Recognition of a Biotin-Requiring Enzyme by a Nanobody

A surface built from strands and from loops rich in glycine and proline poses a mixed chemical problem. A partner must cover its nonpolar side chains while accommodating backbone groups that would otherwise hydrogen-bond to water. The target here, a biotin-requiring enzyme from Arthrobacter (possibly a single domain of it), presented such a surface to a nanobody. All structures and binding effects described were predicted by computation, and none was measured in a laboratory.

Target sequence: MEILFPMMSGDPAEPGVLLEWRAPDGSAVAAYQVIAEVTVNKFDAEINTPVAGTLAWVVAEGDEVAQGAVIATIE

Starting nanobody: QLQLVESGGGLVQAGGSLRLSCTASGSPITMGWFRQGPGKEREFVASIDWSSGITYYVDSVKGRFTISRDNAKNTLYLQMNSLKSEDTAVYYCAAASRRGSKIDFHWGKGTRVTVSS

This is the structural model for those sequences.
């Protein structure tokens, strides 16, 4: 399952930032566990996973990320 | 080209409820609702990751609005409860889609919600 950077700004050219990973790369995560914190414009959001599985990071902390881009996978 | 058709707007008294719908033609990766009040910039209301179902809300609507989707009908919903006069706006359905390595944003024409006191 792919986890996306949320759409929280009306400007597709405005990149977001992955602020912090809240679970380690390659770790097991539970359903509804918070795995990351992100920001775009002045909106911060906690990203949680809807399913349990193995978390794989696609981007690093501090990376600029387009809204709708893949940030992680849950296997 | 992905197209979006909103419906469900109308006039409602404060404290009332409305349900907005938006049908997409195409394969969105995320969808959401934005709104624009008179003389204001368009602002984020809520969004949902189309595949995972993860939802996001602006703080002012948390606990009152619920975003949901029906993947089989390619339809996005916004259930608006406990409406306030400050919720008066044109509500726009929005979607993102993948085009190669790029993300394109798409907008509906909007549906008007008027909350009278």
């Amino acid at each position: 399952m792919e986890i996306l950077f949320p759409m929280m700004s009306g400007d597709p050219a405005e990149p977001g930032v992955l602020l912090e990973w809240r679970a380690p790369d390659g770790s097991a995560v539970a359903a509804y566990q918070v795995i990351a914190e992100v920001t775009v414009n002045k909106f911060d959001a906690e990203i949680n996973t809807p399913v349990a599985g193995t978390l794989a990071w696609v981007v690093a902390e501090g990376d600029e990320v387009a809204q709708g881009a893949v940030i992680a996978t849950i296997e | 080209q992905l197209q979006l058709v909103e419906s469900g707007g109308g006039l409602v008294q404060a404290g009332g409820s409305l349900r907005l719908s938006c049908t997409a033609s195409g394969s969105p990766i995320t969808m959401g609702w934005f709104r624009q009040g008179p003389g204001k910039e368009r602002e984020f209301v809520a969004s949902i990751d189309w595949s995972s179902g993860i939802t996001y809300y602006v703080d002012s609507v948390k606990g009152r609005f619920t975003i949901s989707r029906d993947n089989a009908k390619n339809t996005l919903y916004l259930q608006m409860n406990s409406l306030k006069s400050e919720d008066t706006a044109v509500y726009y359905c929005a979607a993102a889609s993948r085009r190669g390595s790029k993300i394109d944003f798409h907008w509906g024409k909007g549906t008007r919600v008027t909350v009278s006191s």

Residues were numbered sequentially along each chain, without an antibody numbering scheme. In the starting model, binder residues T30, F34, A94 and F105 surrounded target M7, and binder S47 hydrogen-bonded to its backbone. Binder Y56 and V58 covered a nonpolar patch formed by target P6, F43, A45 and I47. Each mutant was made from, and compared with, the best design up to that point, called the parent sequence.

1. With D49F/I103Q, the nanobody was predicted to bind far more loosely. Binder D49, in the second binding loop (CDR2), had rested against target L4, and I103, in CDR3, against target G68. An aromatic ring may have been too bulky at the first site, or an amide too polar at the second, but the mutant could not be placed reliably on the target.

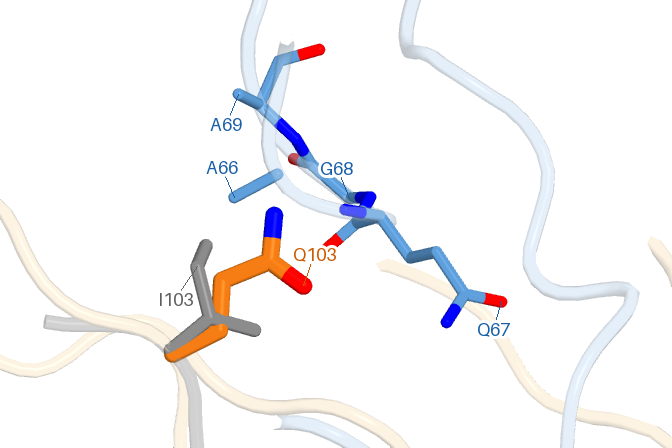
I103Q, overlaid on the parent's pose near target A66, Q67, G68 and A69, with the old side chain gray, the new one orange and target residues blue. In every panel, a dashed line is a polar contact in that particular model; only those that persist from model to model count as bonds in the text.

2. For D49M/A95V, the computed verdict was a large loss. Binder D49 had contacted target L4, while A95, at the base of CDR3, only grazed target M7. No dependable complex emerged, so the cost could not be divided between removing the carboxylate and adding a branched side chain. The starting design remained the parent sequence.

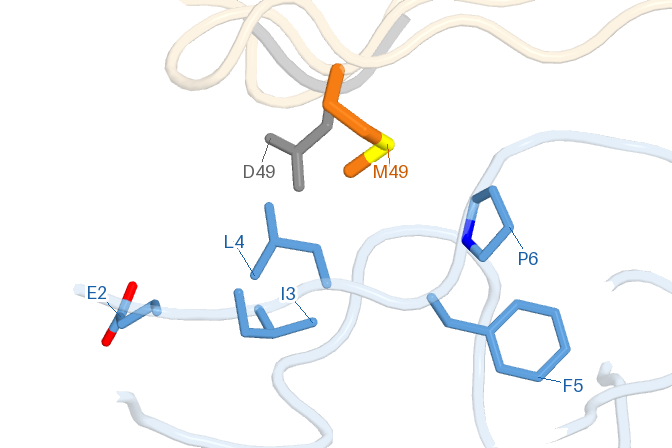
D49M beside target residues E2 through P6.

3. A96Q/S97T/F105Y was predicted to be favorable for binding. In CDR3, A96 had scarcely reached target M7, whereas Q96 lay against it and hydrogen-bonded to the backbone of target Q67. Y105 kept the ring's contacts with target M7 and P12, added G10, and hydrogen-bonded to Q67 and the S9 backbone. Binder position 97 made no lasting contact in either form. Adding polar bonds while preserving the packing plausibly explained the gain, and all three mutations entered the parent sequence.

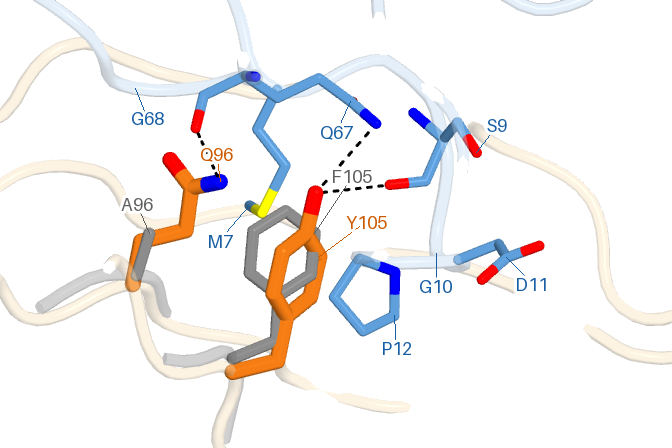
F105Y and A96Q with target M7, S9, G10, P12 and Q67.

4. In the model, T30D/Y105F appeared to leave the nanobody much worse at binding. Binder T30, in CDR1, had pressed against target M7, but D30 only brushed target F5, M7 and G68. F105 lacked the hydroxyl and lost the hydrogen bonds to target S9 and Q67. That loss, or the cost of placing a charge beside a nonpolar methionine, could have been responsible.

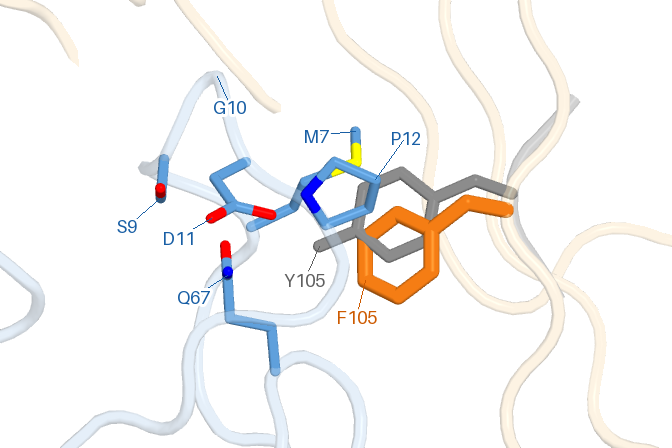
Y105F among target M7, S9, G10, P12 and Q67.

5. Mutant G32I/R98S was classed as sharply lowering predicted affinity. Binder G32 had been just within reach of target M7, and R98, in CDR3, had hydrogen-bonded to the backbone of target G68. Isoleucine might have crowded the methionine, and serine was probably too short to keep the bond, but there was no trustworthy structure in which to check either idea.

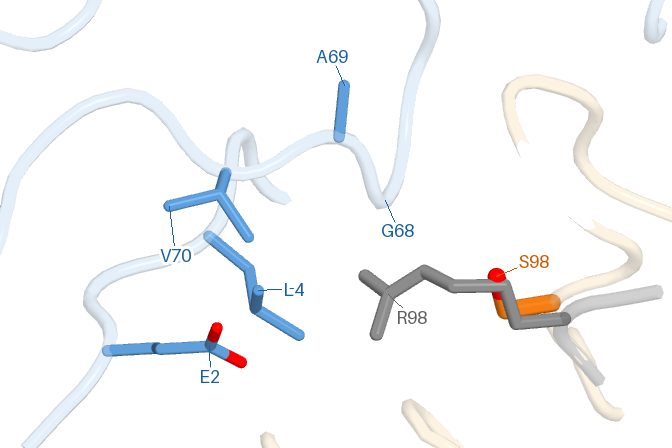
R98S, overlaid on the parent's pose near target E2, L4 and G68.

6. As for G32V/I103L, modelled binding became much worse. A branched side chain again replaced binder G32 close to target M7, while the other mutation reshaped I103, which in this parent only skimmed target Q67 and G68. The mutant's placement was uncertain, leaving crowding at position 32 a reasonable but untested explanation.

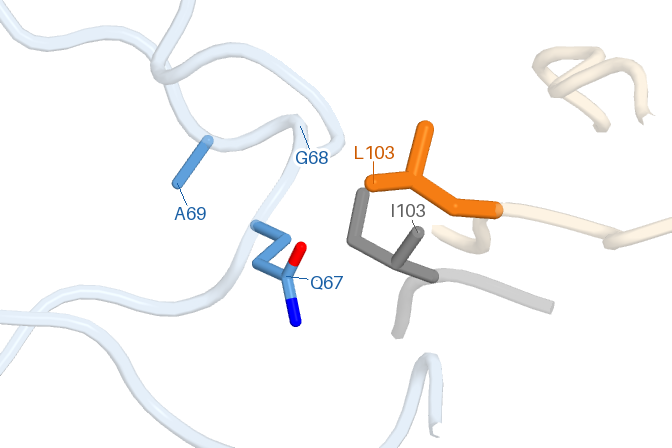
I103L beside target Q67, G68 and A69.

7. The I29F/T30V nanobody was expected to bind more loosely. Both CDR1 positions kept their partners, target L4 and G68 for residue 29 and target M7 for residue 30. Elsewhere, however, binder R98 lost its hydrogen bond to the target G68 backbone. The larger ring or the missing threonine hydroxyl may have disturbed this shared corner of the interface.

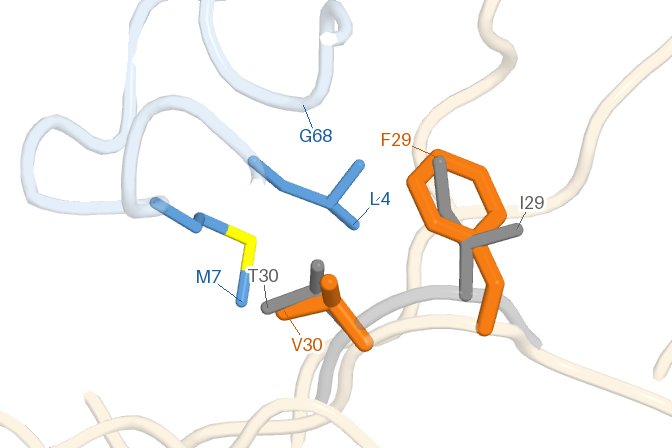
I29F and T30V with target L4, M7 and G68.

8. For S51E/R99L, the computed verdict was a gain. Neither position, in CDR2 and CDR3 respectively, touched the target consistently before or after, so their contacts did not explain the result. Both mutations made the binder's net charge more negative, and an indirect effect on electrostatics or loop shape was possible. Both joined the parent sequence.

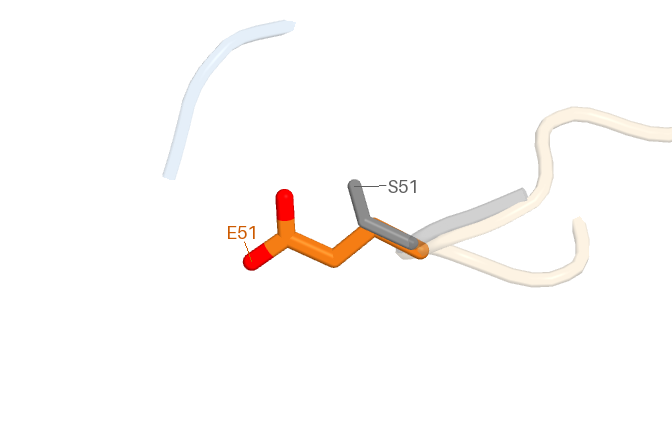
S51E, with no target residue near enough to be drawn.

9. D49L/I103Y/Y105M was predicted to be strongly unfavorable. Although nonpolar, L49 made only glancing contact with target L4 and P6, where D49 had sat against L4. Y103 still met target G68 and A69, and M105 still met target M7 and P12, but binder Q96 no longer packed against M7. Exchanging a rigid ring for a flexible chain may have loosened the enclosure of that methionine.

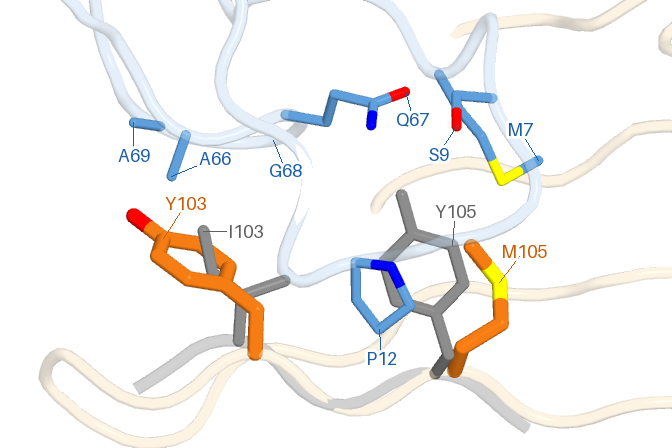
Y105M and I103Y near target M7, P12, Q67, G68 and A69.

10. In the model, Q96H/R98L appeared to make the nanobody a far poorer binder. H96 touched target M7 and Q67 but lacked glutamine's hydrogen bond to the Q67 backbone. In this parent, R98 had formed a salt bridge with target E2 as well as its bond to the G68 backbone, and L98 made no persistent contact. The loss of these polar interactions was the likely cause.

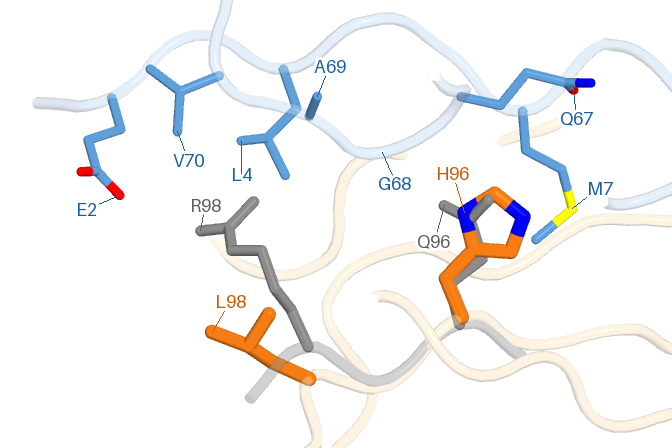
Q96H and R98L with target E2, M7, Q67 and G68.

11. Mutant S47D/S52Y was classed as greatly reducing predicted affinity. D47 preserved serine's packing and backbone hydrogen bond at target M7. Y52 settled against target M1, which S52 had hardly touched, while binder D49 lost contact with target L4. These changes seemed modest for so large an effect, and the cost of partly burying a carboxylate at position 47 may have contributed.

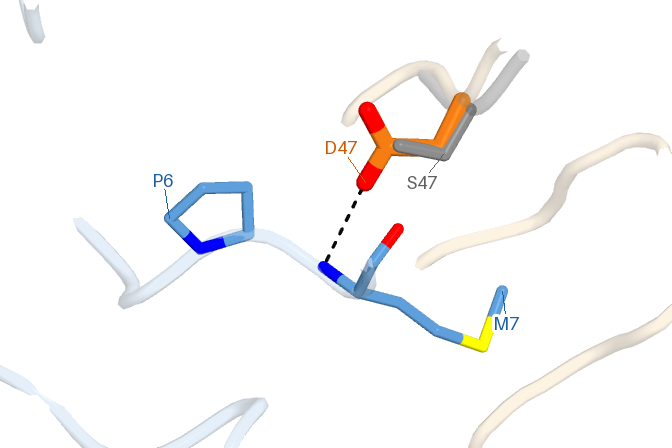
S47D beside target P6 and M7.

12. With I29T/A94Y, computed binding fell steeply. Binder I29 had covered target L4 and G68, and A94 had met target M7 with only a methyl group for a side chain. Threonine offered less nonpolar surface, and tyrosine probably claimed space needed by the methionine, although the mutant gave no credible binding arrangement to confirm this.

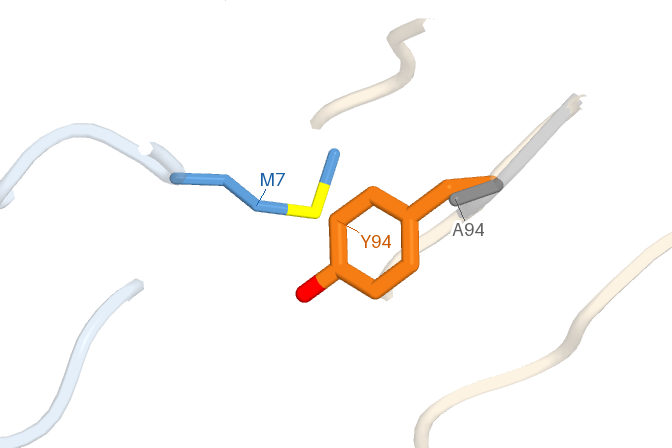
A94Y, overlaid on the parent's pose beside target M7.

13. Carrying T30L/R98T/Y105F, the nanobody was predicted to bind much more loosely. L30 reached target L4 as well as M7, and binder Q96 gained packing against target Q67. However, T98 lost arginine's links to target E2 and G68, and F105 lay against target G10, P12 and Q67 but no longer M7. The added packing apparently could not make up for these losses.

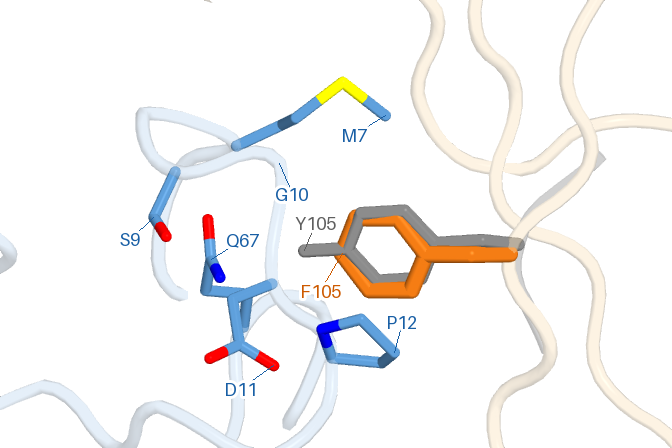
Y105F near target M7, G10, P12 and Q67.

14. For E51S/Q96A/Y105F, which restored three starting residues, the computed verdict was a loss. Binder position 51 still had no regular partner. A96 gave up the backbone bond to target Q67 and most of its contact with M7, while binder S47 and D49 lost packing against target M7 and L4, respectively. These losses seemed to outweigh the new contacts of F105 with target G10 and Q67 and of binder F34 with target M8.

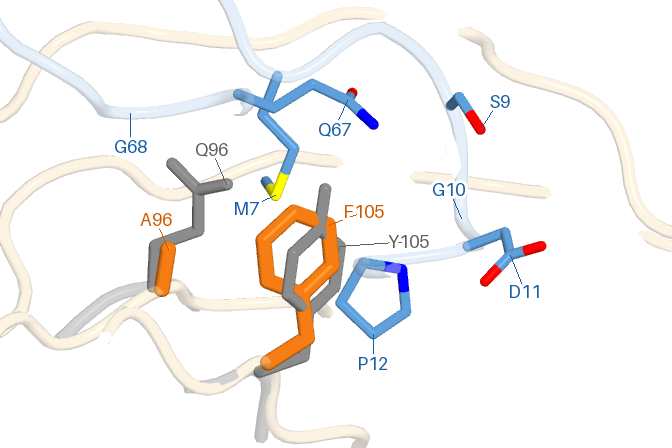
Y105F and Q96A with target M7, G10, P12, Q67 and G68.

15. G32F/Y105I was predicted to be highly unfavorable. Binder Y105 had covered target M7 and P12, and G32 had lain at the fringe of M7. Like the earlier mutants that enlarged residue 32, this one had no well-defined position on the target. The pattern suggested that glycine left necessary room, although each of those mutants carried a second mutation.

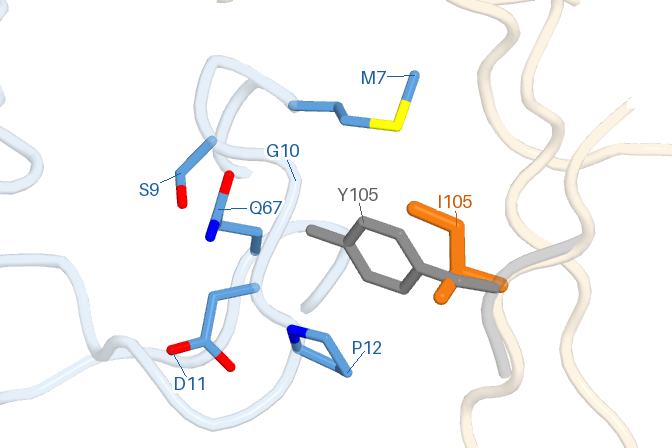
Y105I, overlaid on the parent's pose near target M7, S9, P12 and Q67.

16. In the model, P28V/S101G appeared to leave the nanobody better at binding. Neither the old nor the new residues made sustained contact with the target, so no direct interaction accounted for the gain. Removing a proline from CDR1 and adding a glycine to CDR3 may have let the loops settle more comfortably. Both mutations were carried into the parent sequence.

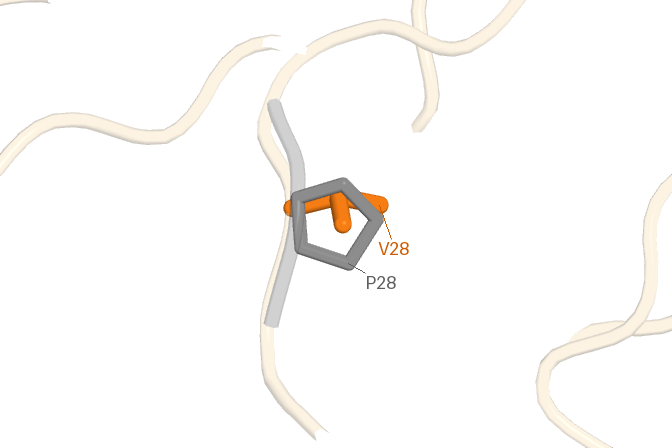
P28V, with no target residue close enough to appear.

17. Mutant T30M/Q96A was classed as roughly preserving predicted affinity. M30 extended threonine's contact with target M7 to P6 and G68, while A96 lost the backbone bond to target Q67 and scarcely reached M7. Binder F44 and I103 also lost contact with target F43 and A69, respectively. Broader packing at position 30 may have offset these losses, and the parent sequence was retained.

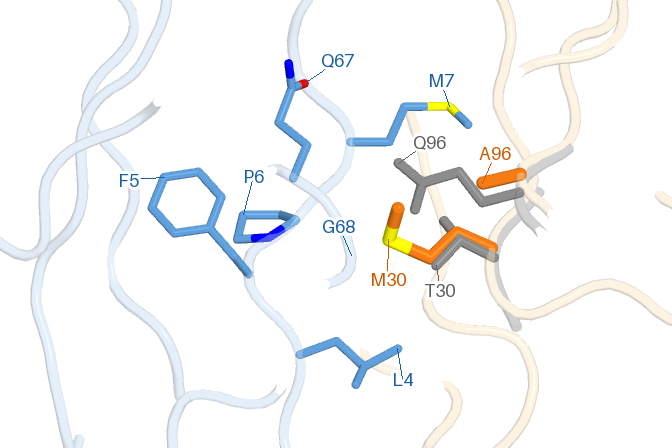
T30M and Q96A with target P6, M7, Q67 and G68.

The best design overall was mutant 16, which differed from the start by P28V/S51E/A96Q/S97T/R99L/S101G/F105Y. It was predicted to bind far better than the starting nanobody, and its interface was modelled with confidence.

Final sequence: QLQLVESGGGLVQAGGSLRLSCTASGSVITMGWFRQGPGKEREFVASIDWESGITYYVDSVKGRFTISRDNAKNTLYLQMNSLKSEDTAVYYCAAQTRLGGKIDYHWGKGTRVTVSS

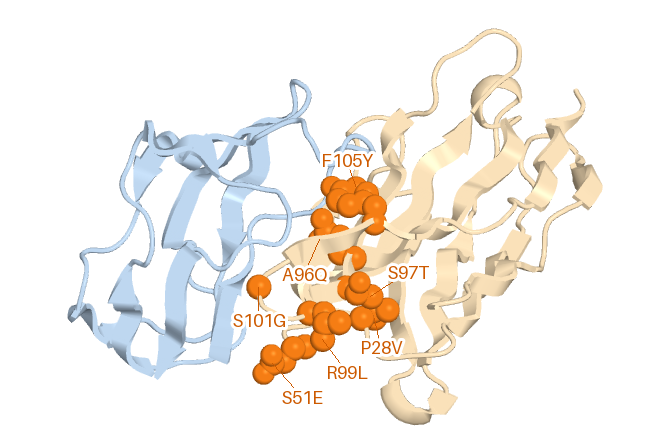
The whole final complex, with the target pale blue, the binder pale orange and the side chains that differ from the start as orange spheres.

The predictions favored a binder that enclosed target M7 without crowding it. Binder T30, F34, S47, A94, Q96 and Y105 formed the enclosure, with small residues preferred at 32 and 94 and a neutral one at 47. Nonpolar side chains covered the surrounding surface: binder F44, Y56 and V58 on target P6, M8, F43, A45 and I47, and binder I29 and I103 on target L4, G68 and A69.

Around this packing, the favored polar groups were an arginine at binder position 98, reaching target E2 and the G68 backbone, and a glutamine at 96, reaching the target Q67 backbone, although alanine at 96 was tolerated together with methionine at 30. Tyrosine was preferred at 105, even though its hydrogen bonds did not appear in every parent. The binder pairs E51 with L99 and V28 with G101 helped without lasting contact. Because mutations always came in groups, the cautions were provisional: the predictions argued against bulk at binder positions 32 and 94, aspartate at 30 or 47, nonpolar replacements for D49, and removal of R98 or Y105.